# Side-chain replacements in a minibinder against a Burkholderia LprI family protein

The site on this target, a Burkholderia lysozyme inhibitor of the LprI family, posed a problem of mixed chemistry. Its largely helical surface set aromatic rings and small residues among charges of both signs, so a binder had to cover nonpolar patches while accommodating the polar groups beside them. All structures and binding effects described here were computed, not measured.

Target sequence: MEAVRRCVLDQQLQQIDSAYRSLARKLRQRNPDAAAQLAKSQTGWAGFAGDTCDYVKTTNPQQMIPSDAWLNCWVDFSRARGRILKKWEAQLTQPN

Starting binder, 90 residues: MLTAEELERIIEILERIASSLFRIYVDLRQLLWNLKEMLRRDPGDRELRRIVEDLEEYLEAILREMERVFEEIGRRKREYRRAREAERRR

Co-folded model of the target and the binder:
Amino acid sequence: MEAVRRCVLDQQLQQIDSAYRSLARKLRQRNPDAAAQLAKSQTGWAGFAGDTCDYVKTTNPQQMIPSDAWLNCWVDFSRARGRILKKWEAQLTQPN
Amino acid sequence: MLTAEELERIIEILERIASSLFRIYVDLRQLLWNLKEMLRRDPGDRELRRIVEDLEEYLEAILREMERVFEEIGRRKREYRRAREAERRR
């Protein structure tokens, strides 16, 4: 279970990084200040996810092995972030 | 029943979460401003309009989450005071 969860998390983080970089590139072409703000939001997301998953590991509301609770939390955060970054990347048009 | 020490750690983490949410909110408000500027330059860009609408909803969700975190901090601080009081009586 842990090895599978780690593998899923690694895949999600790679997808997030790929989607983020593609979205940032498209955004930078239209508005460099917007791309800078997206970059700040990406750093902020990582900090928020880490603090929240530390909270979940500490309080352990699902009464799991703490490292499993931590991994599940990170997988859930990563899926949610990946979905919105991929959606916006697909929606954002390139300038002519 | 959590000890006073465990509650102190939990409160510290919750306060970090609240601080992180506030920073994200500020950064995303600034992103929203820049996206709206892009939309003003190209008002017919329907996909950009959808992104702006999504981000507005996301900002509202962040505000609701901040409210929940503040409420949780309050609850945990009350728990902490009770645990500390019980430990002093021993």

The binder presented two helices and their connecting loop to the target. Each design introduced paired replacements into the working design, the best obtained up to that point, and was compared with it. Residues belong to the binder unless marked as the target's.

## Arg9→Asn and Asp27→Leu

Introducing Arg9→Asn and Asp27→Leu sharply lowered predicted affinity, and the starting binder remained the working design. No reliable complex emerged. On the first helix, Arg9 had made no persistent target contact, while Asp27 had rested against target Lys40. Leucine may have suited that charged neighbour poorly, but its effect was not isolated.

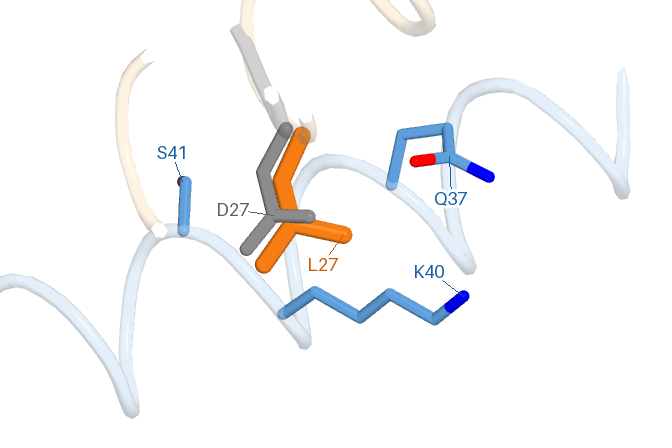
Asp27→Leu overlaid on the earlier pose near target Gln37, Lys40 and Ser41, with the old side chain gray, the new one orange and target residues blue. Here and below, any dashes link polar atoms that lie close in one sampled model; the description keeps to bonds found in a majority of the models.

## Ile13→Lys and Asp54→Thr

Introducing Ile13→Lys and Asp54→Thr decreased computed affinity, and neither was kept. Ile13 had packed against target Tyr55, which lysine only grazed. On the second helix, Thr54 preserved the hydrogen bond to target Trp88 but lost aspartate's salt bridge to target Lys87. Both weaker packing and the missing charge pair plausibly contributed.

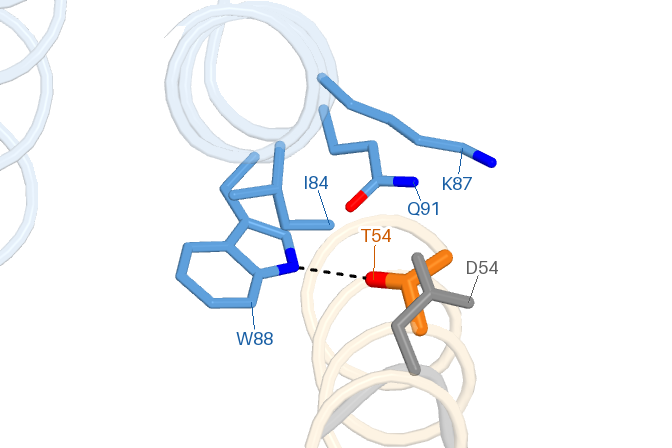
Asp54→Thr beside target Ile84, Lys87, Trp88 and Gln91.

## Asn34→Asp and Leu48→Phe

With Asn34→Asp and Leu48→Phe, predicted affinity weakened greatly, and the pair was discarded. Asp34 retained contact with target Ala34 but lost asparagine's backbone hydrogen bond to target Asn31 and its contact with target Asp33, possibly through like-charge repulsion. Phe48 packed against target Leu27, Arg30 and Leu92, where leucine had made little contact, yet Met38 lost its hold on target Leu27.

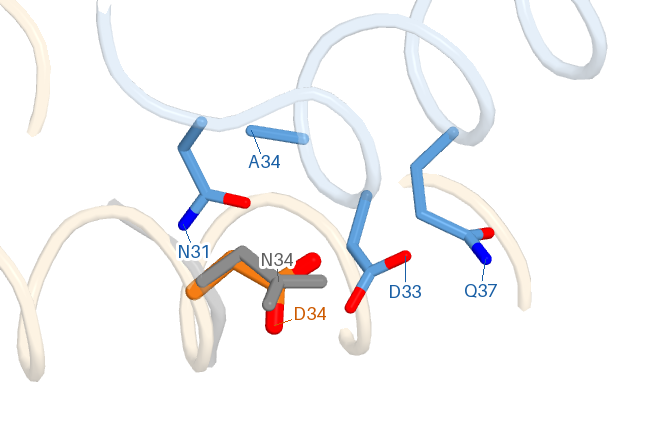
Asn34→Asp beside target Asn31, Asp33, Ala34 and Gln37.

## Arg16→Pro and Leu35→Tyr

Introducing Arg16→Pro and Leu35→Tyr lowered modelled affinity severely, leaving no dependable binding pose, and both were dropped. Arg16 had formed a salt bridge with target Asp51. Proline removed that charge and, lacking a backbone amide hydrogen, may have disrupted the first helix. Leu35 had only brushed target Leu27, and tyrosine's contribution was unresolved.

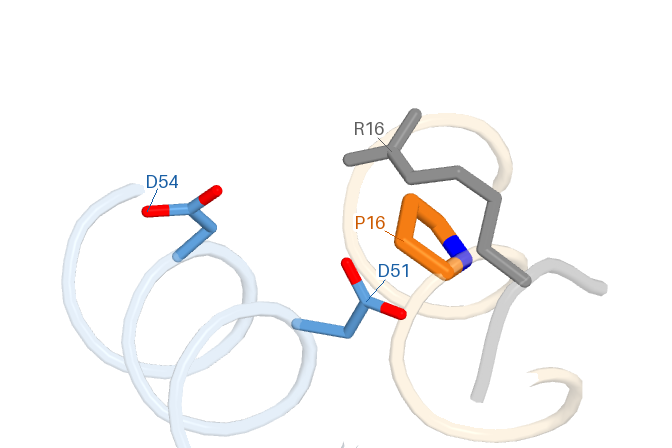
Arg16→Pro overlaid on the earlier pose near target Asp51 and Asp54.

## Glu47→His and Leu55→Val

Introducing Glu47→His and Leu55→Val increased predicted affinity, and this became the working design. Glu47, early in the second helix, had simply packed against target Gln91. Histidine, whose ring can donate and accept hydrogen bonds, bonded to target Gln91, Gln94 and the backbone of Pro95. Val55 maintained leucine's contact with target Trp88. The added polar contacts offered a likely explanation, although the replacements were not tested separately.

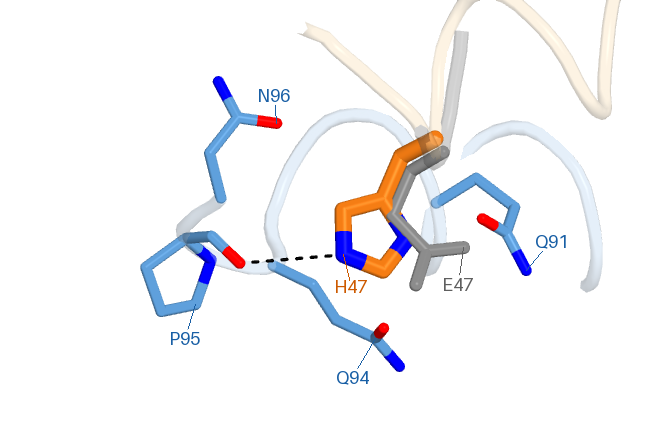
Glu47→His beside target Gln91, Gln94, Pro95 and Asn96.

## Leu14→Tyr and Ile24→Ala

For Leu14→Tyr and Ile24→Ala, the prediction was much weaker binding, with no well-defined complex, so neither was retained. Leu14 had lain against target Tyr55, and Ile24 had covered target Gly44 and Phe48. Tyrosine may have crowded the first site, while alanine was probably too short to fill the space over the glycine.

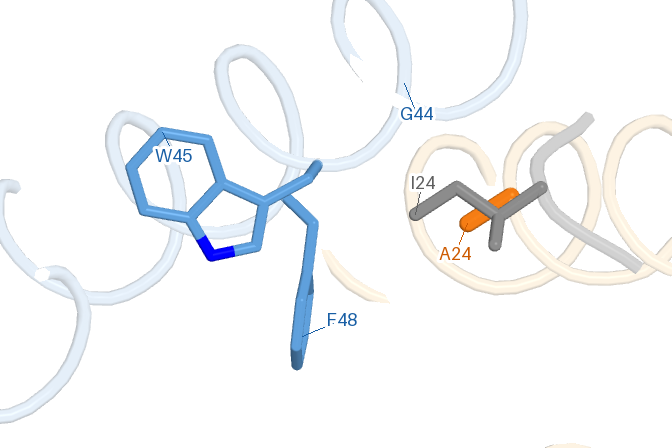
Ile24→Ala beside target Gly44, Trp45 and Phe48.

## Leu14→Trp and Leu31→Trp

Introducing Leu14→Trp and Leu31→Trp markedly lowered expected affinity, and the working design stood. The binder was no longer placed reliably. The leucines had contacted target Tyr55 and target Ala34 and Gln37, respectively. Either site may have lacked room for an indole ring, consistent at position 14 with the earlier tyrosine result.

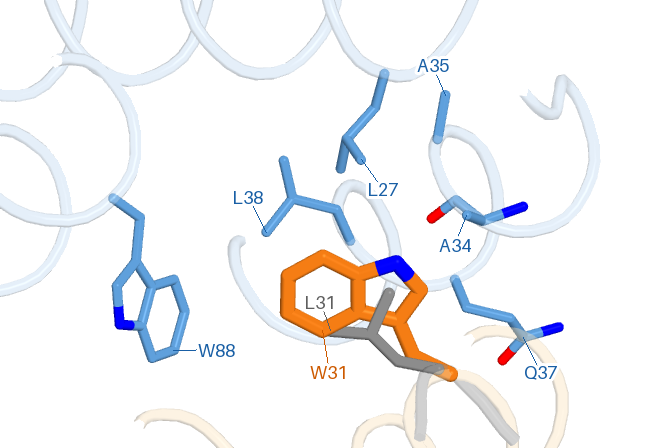
Leu31→Trp overlaid on the earlier pose near target Leu27, Ala34, Gln37, Leu38 and Trp88.

## Ile17→Glu and His47→Gln

Introducing Ile17→Glu and His47→Gln greatly decreased predicted affinity and gave no trustworthy pose, so both were set aside. Ile17 had nestled among target Phe48, Asp51, Thr52 and Tyr55, where glutamate would probably have buried a charge beside another acid. Glutamine might also have failed to reproduce histidine's hydrogen bonds to the target's C-terminal segment.

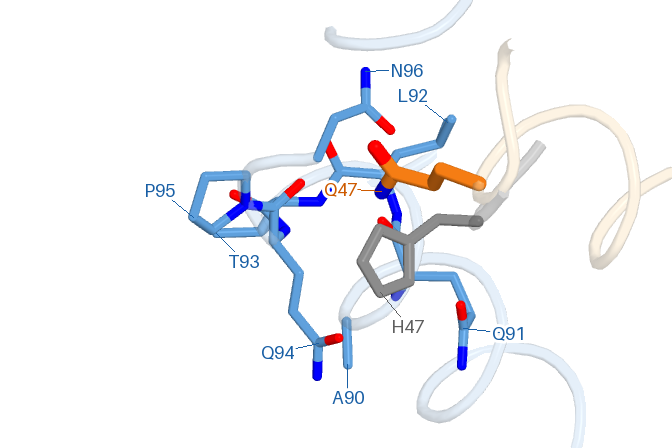
His47→Gln overlaid on the earlier pose near target Gln91, Gln94, Pro95 and Asn96.

## Leu14→Val and Asp27→Trp

With Leu14→Val and Asp27→Trp, computed affinity weakened, and the pair was not adopted. Val14 still met target Tyr55. Trp27 kept the contact with target Lys40 and additionally reached target Gly44, while Leu31 lost contact with target Gln37. These modest shifts did not clearly explain the decline.

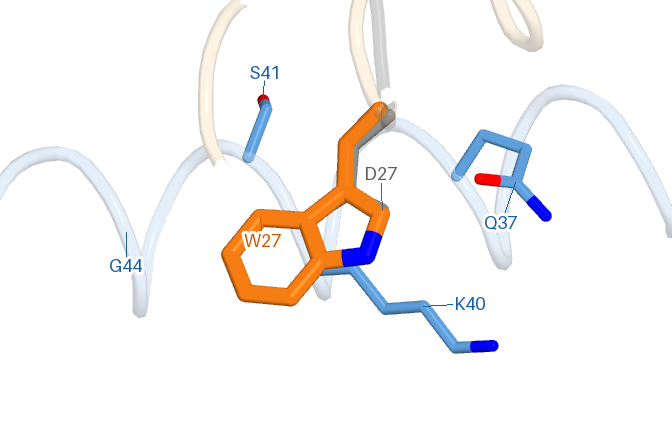
Asp27→Trp beside target Gln37, Lys40, Ser41 and Gly44.

## Leu21→Val and Asp45→Gln

Introducing Leu21→Val and Asp45→Gln lowered predicted affinity, and neither was carried forward. Valine, like leucine, contacted target Phe48. In the binder's loop, Gln45 exchanged aspartate's salt bridge with target Arg30 for a hydrogen bond, and nearby Asp42 also lost its bridge to that arginine. Losing both charge pairs may have mattered, although the shorter side chain at 21 could have contributed.

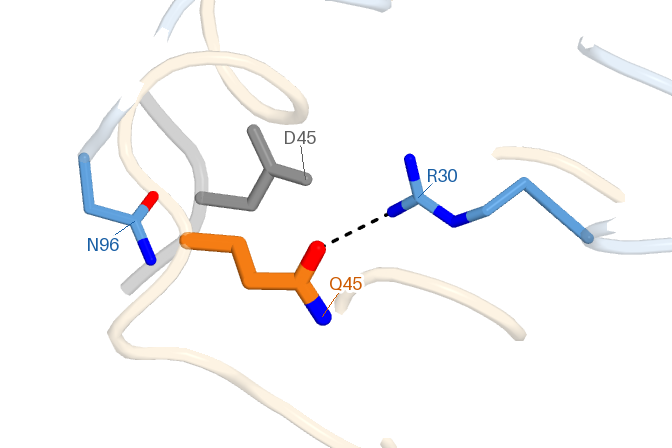
Asp45→Gln beside target Arg30 and Asn96.

## Asp27→Asn and Asp42→His

Introducing Asp27→Asn and Asp42→His left modelled affinity about unchanged, and the working design was retained. Asn27 lay against target Lys40 as aspartate had. His42 gave up the salt bridge to target Arg30 and made only glancing contact. Neither charge appeared essential, perhaps because Asp45 still paired with that arginine.

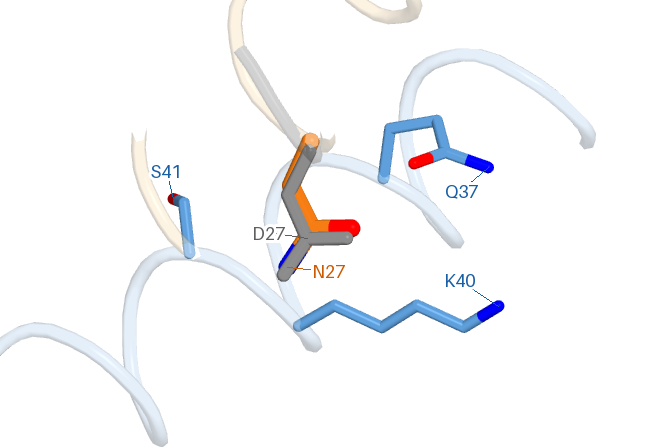
Asp27→Asn beside target Gln37, Lys40 and Ser41.

## Ile10→Met and Ile24→Phe

For Ile10→Met and Ile24→Phe, predicted affinity improved, and both entered the working design. Met10 kept isoleucine's contacts with target Tyr55 and Thr59, though not Thr58. Phe24 lay over target Ser41, Gly44 and Trp45, whereas isoleucine had met Gly44 and Phe48. A flat ring plausibly filled the hollow at the glycine, in keeping with the poor alanine result, but methionine's share remained unknown.

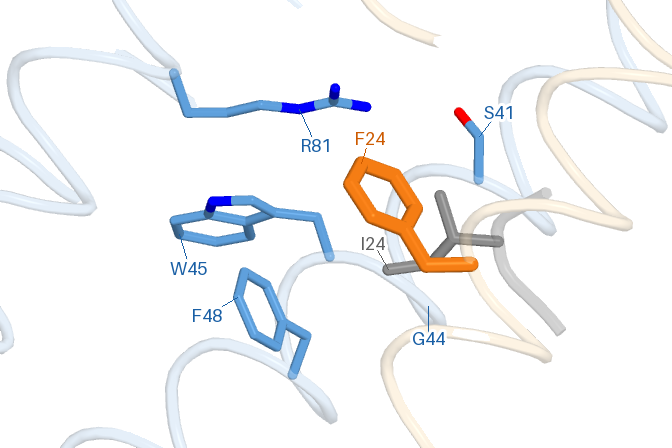
Ile24→Phe beside target Ser41, Gly44, Trp45, Phe48 and Arg81.

## Leu31→Lys and Asp42→His

Introducing Leu31→Lys and Asp42→His lowered computed affinity steeply, with no credible pose, and the pair was discarded. Leu31 had packed against target Ala34, Gln37 and Leu38, and Asp42 had paired with target Arg30. Because His42 had been tolerated in an earlier background, lysine was the likelier cause, presumably by bringing charge into a largely nonpolar contact.

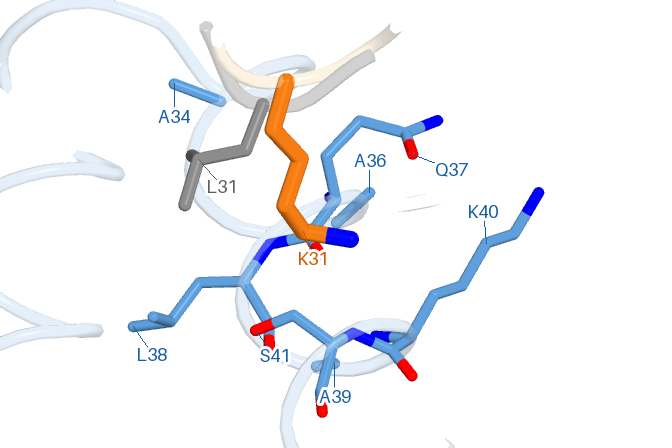
Leu31→Lys overlaid on the earlier pose near target Ala34, Gln37, Leu38 and Ser41.

## Ile17→Val and Asp27→Glu

Introducing Ile17→Val and Asp27→Glu increased predicted affinity, yielding a new working design. Val17 stayed against target Phe48 and Asp51 while relinquishing target Thr52 and Tyr55. Glu27, one methylene longer than aspartate, kept contact with target Lys40 and Ser41 and added a hydrogen bond to target Gln37. Polar reach may have helped, since asparagine and tryptophan had not made that bond, but valine's effect was not separable.

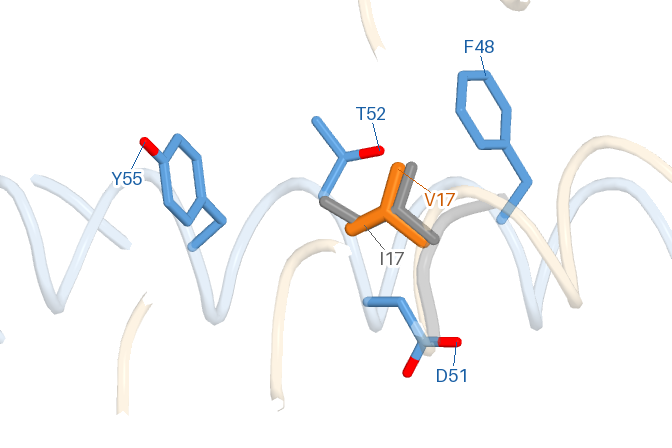
Ile17→Val beside target Phe48, Asp51, Thr52 and Tyr55.

## Leu31→Tyr and Asp54→Tyr

With Leu31→Tyr and Asp54→Tyr, expected affinity fell substantially and no convincing complex formed, so both were dropped. Leu31 had fitted against target Gln37 and Leu38, where tyrosine, like tryptophan, may have been too bulky. Tyr54, like threonine before it, removed the carboxylate that paired with target Lys87, and it also placed a large ring at the contact with target Trp88.

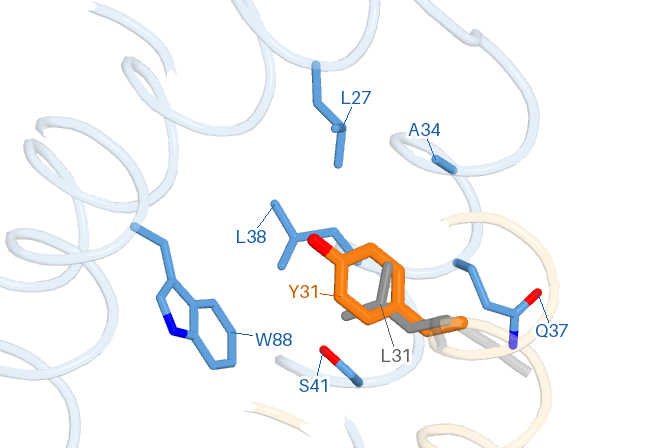
Leu31→Tyr overlaid on the earlier pose near target Leu27, Ala34, Gln37, Leu38 and Trp88.

## Phe24→Tyr and Met38→Arg

Introducing Phe24→Tyr and Met38→Arg drastically lowered predicted affinity and left the pose uncertain, and neither was kept. Tyrosine added a hydroxyl to the ring covering target Ser41, Gly44 and Trp45, possibly without space or a bonding partner. Met38 had packed against target Leu27, Arg30 and Asn31, where arginine would have faced a like charge. Either change might have sufficed.

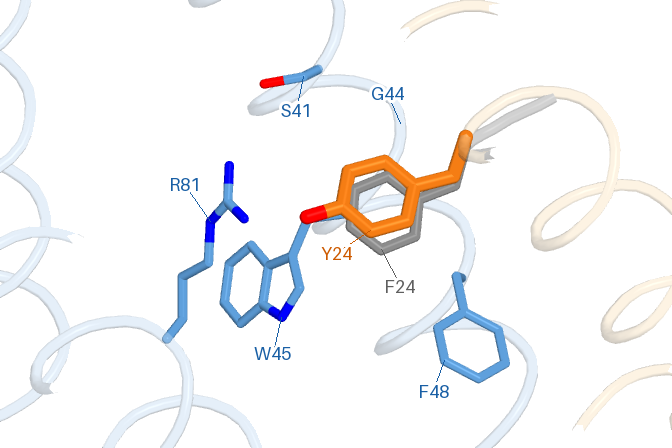
Phe24→Tyr overlaid on the earlier pose near target Ser41, Gly44, Trp45, Phe48 and Arg81.

## Asn34→Met and Arg50→Trp

Introducing Asn34→Met and Arg50→Trp left computed affinity essentially unchanged, and the working design stayed in place. Met34 added target Gln37 to asparagine's contacts with target Asp33 and Ala34. Trp50 replaced a like-charge encounter with target Lys87 by packing, and still contacted target Gln91. Loss of the salt bridge between Asp42 and target Arg30 may have offset these gains.

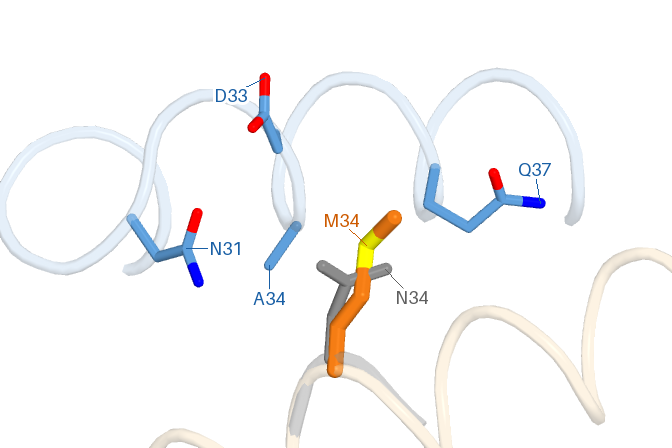
Asn34→Met beside target Asn31, Asp33, Ala34 and Gln37.

## Final design and preferences of the site

The best design carried Ile10→Met, Ile17→Val, Ile24→Phe, Asp27→Glu, Glu47→His and Leu55→Val. It was predicted to bind far better than the starting binder, with a confidently modelled interface.

Final binder sequence: MLTAEELERMIEILERVASSLFRFYVELRQLLWNLKEMLRRDPGDRHLRRIVEDVEEYLEAILREMERVFEEIGRRKREYRRAREAERRR

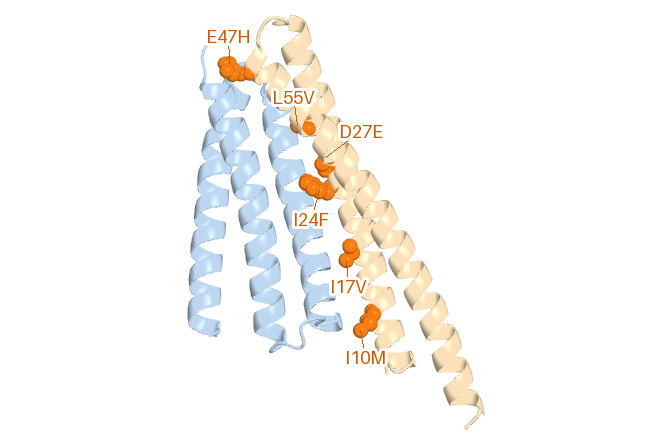
The final complex, with the target pale blue, the binder pale orange and side chains differing from the start shown as orange spheres.

The predictions favored a closely fitted nonpolar face on the first helix: Met10, Ile13 and Leu14 around target Tyr55; Val17 and Leu21 against target Phe48; Phe24 over target Gly44 and Trp45; Leu31 against target Leu38; and Met38 against target Leu27. On the second helix, Ile51, Val55 and Tyr58 covered target Trp88.

Around this core, the favored design supplied complementary polar groups. Arg16 paired with target Asp51 and Asp54, Asp45 with target Arg30, and the binder's Asp54 with target Lys87. Glu27 hydrogen-bonded to target Gln37, and His47 to target Gln91 and the backbone of Pro95. Positions 42 and 50, and position 34 when uncharged, appeared more permissive.

Because replacements came in pairs, the cautions were inferences. The predictions disfavored charge at nonpolar positions 13, 17, 31 and 38, large aromatics at 14 and 31, alanine or tyrosine at 24, an acid at 34, proline within the first helix, and removal of the carboxylates at 45 and 54.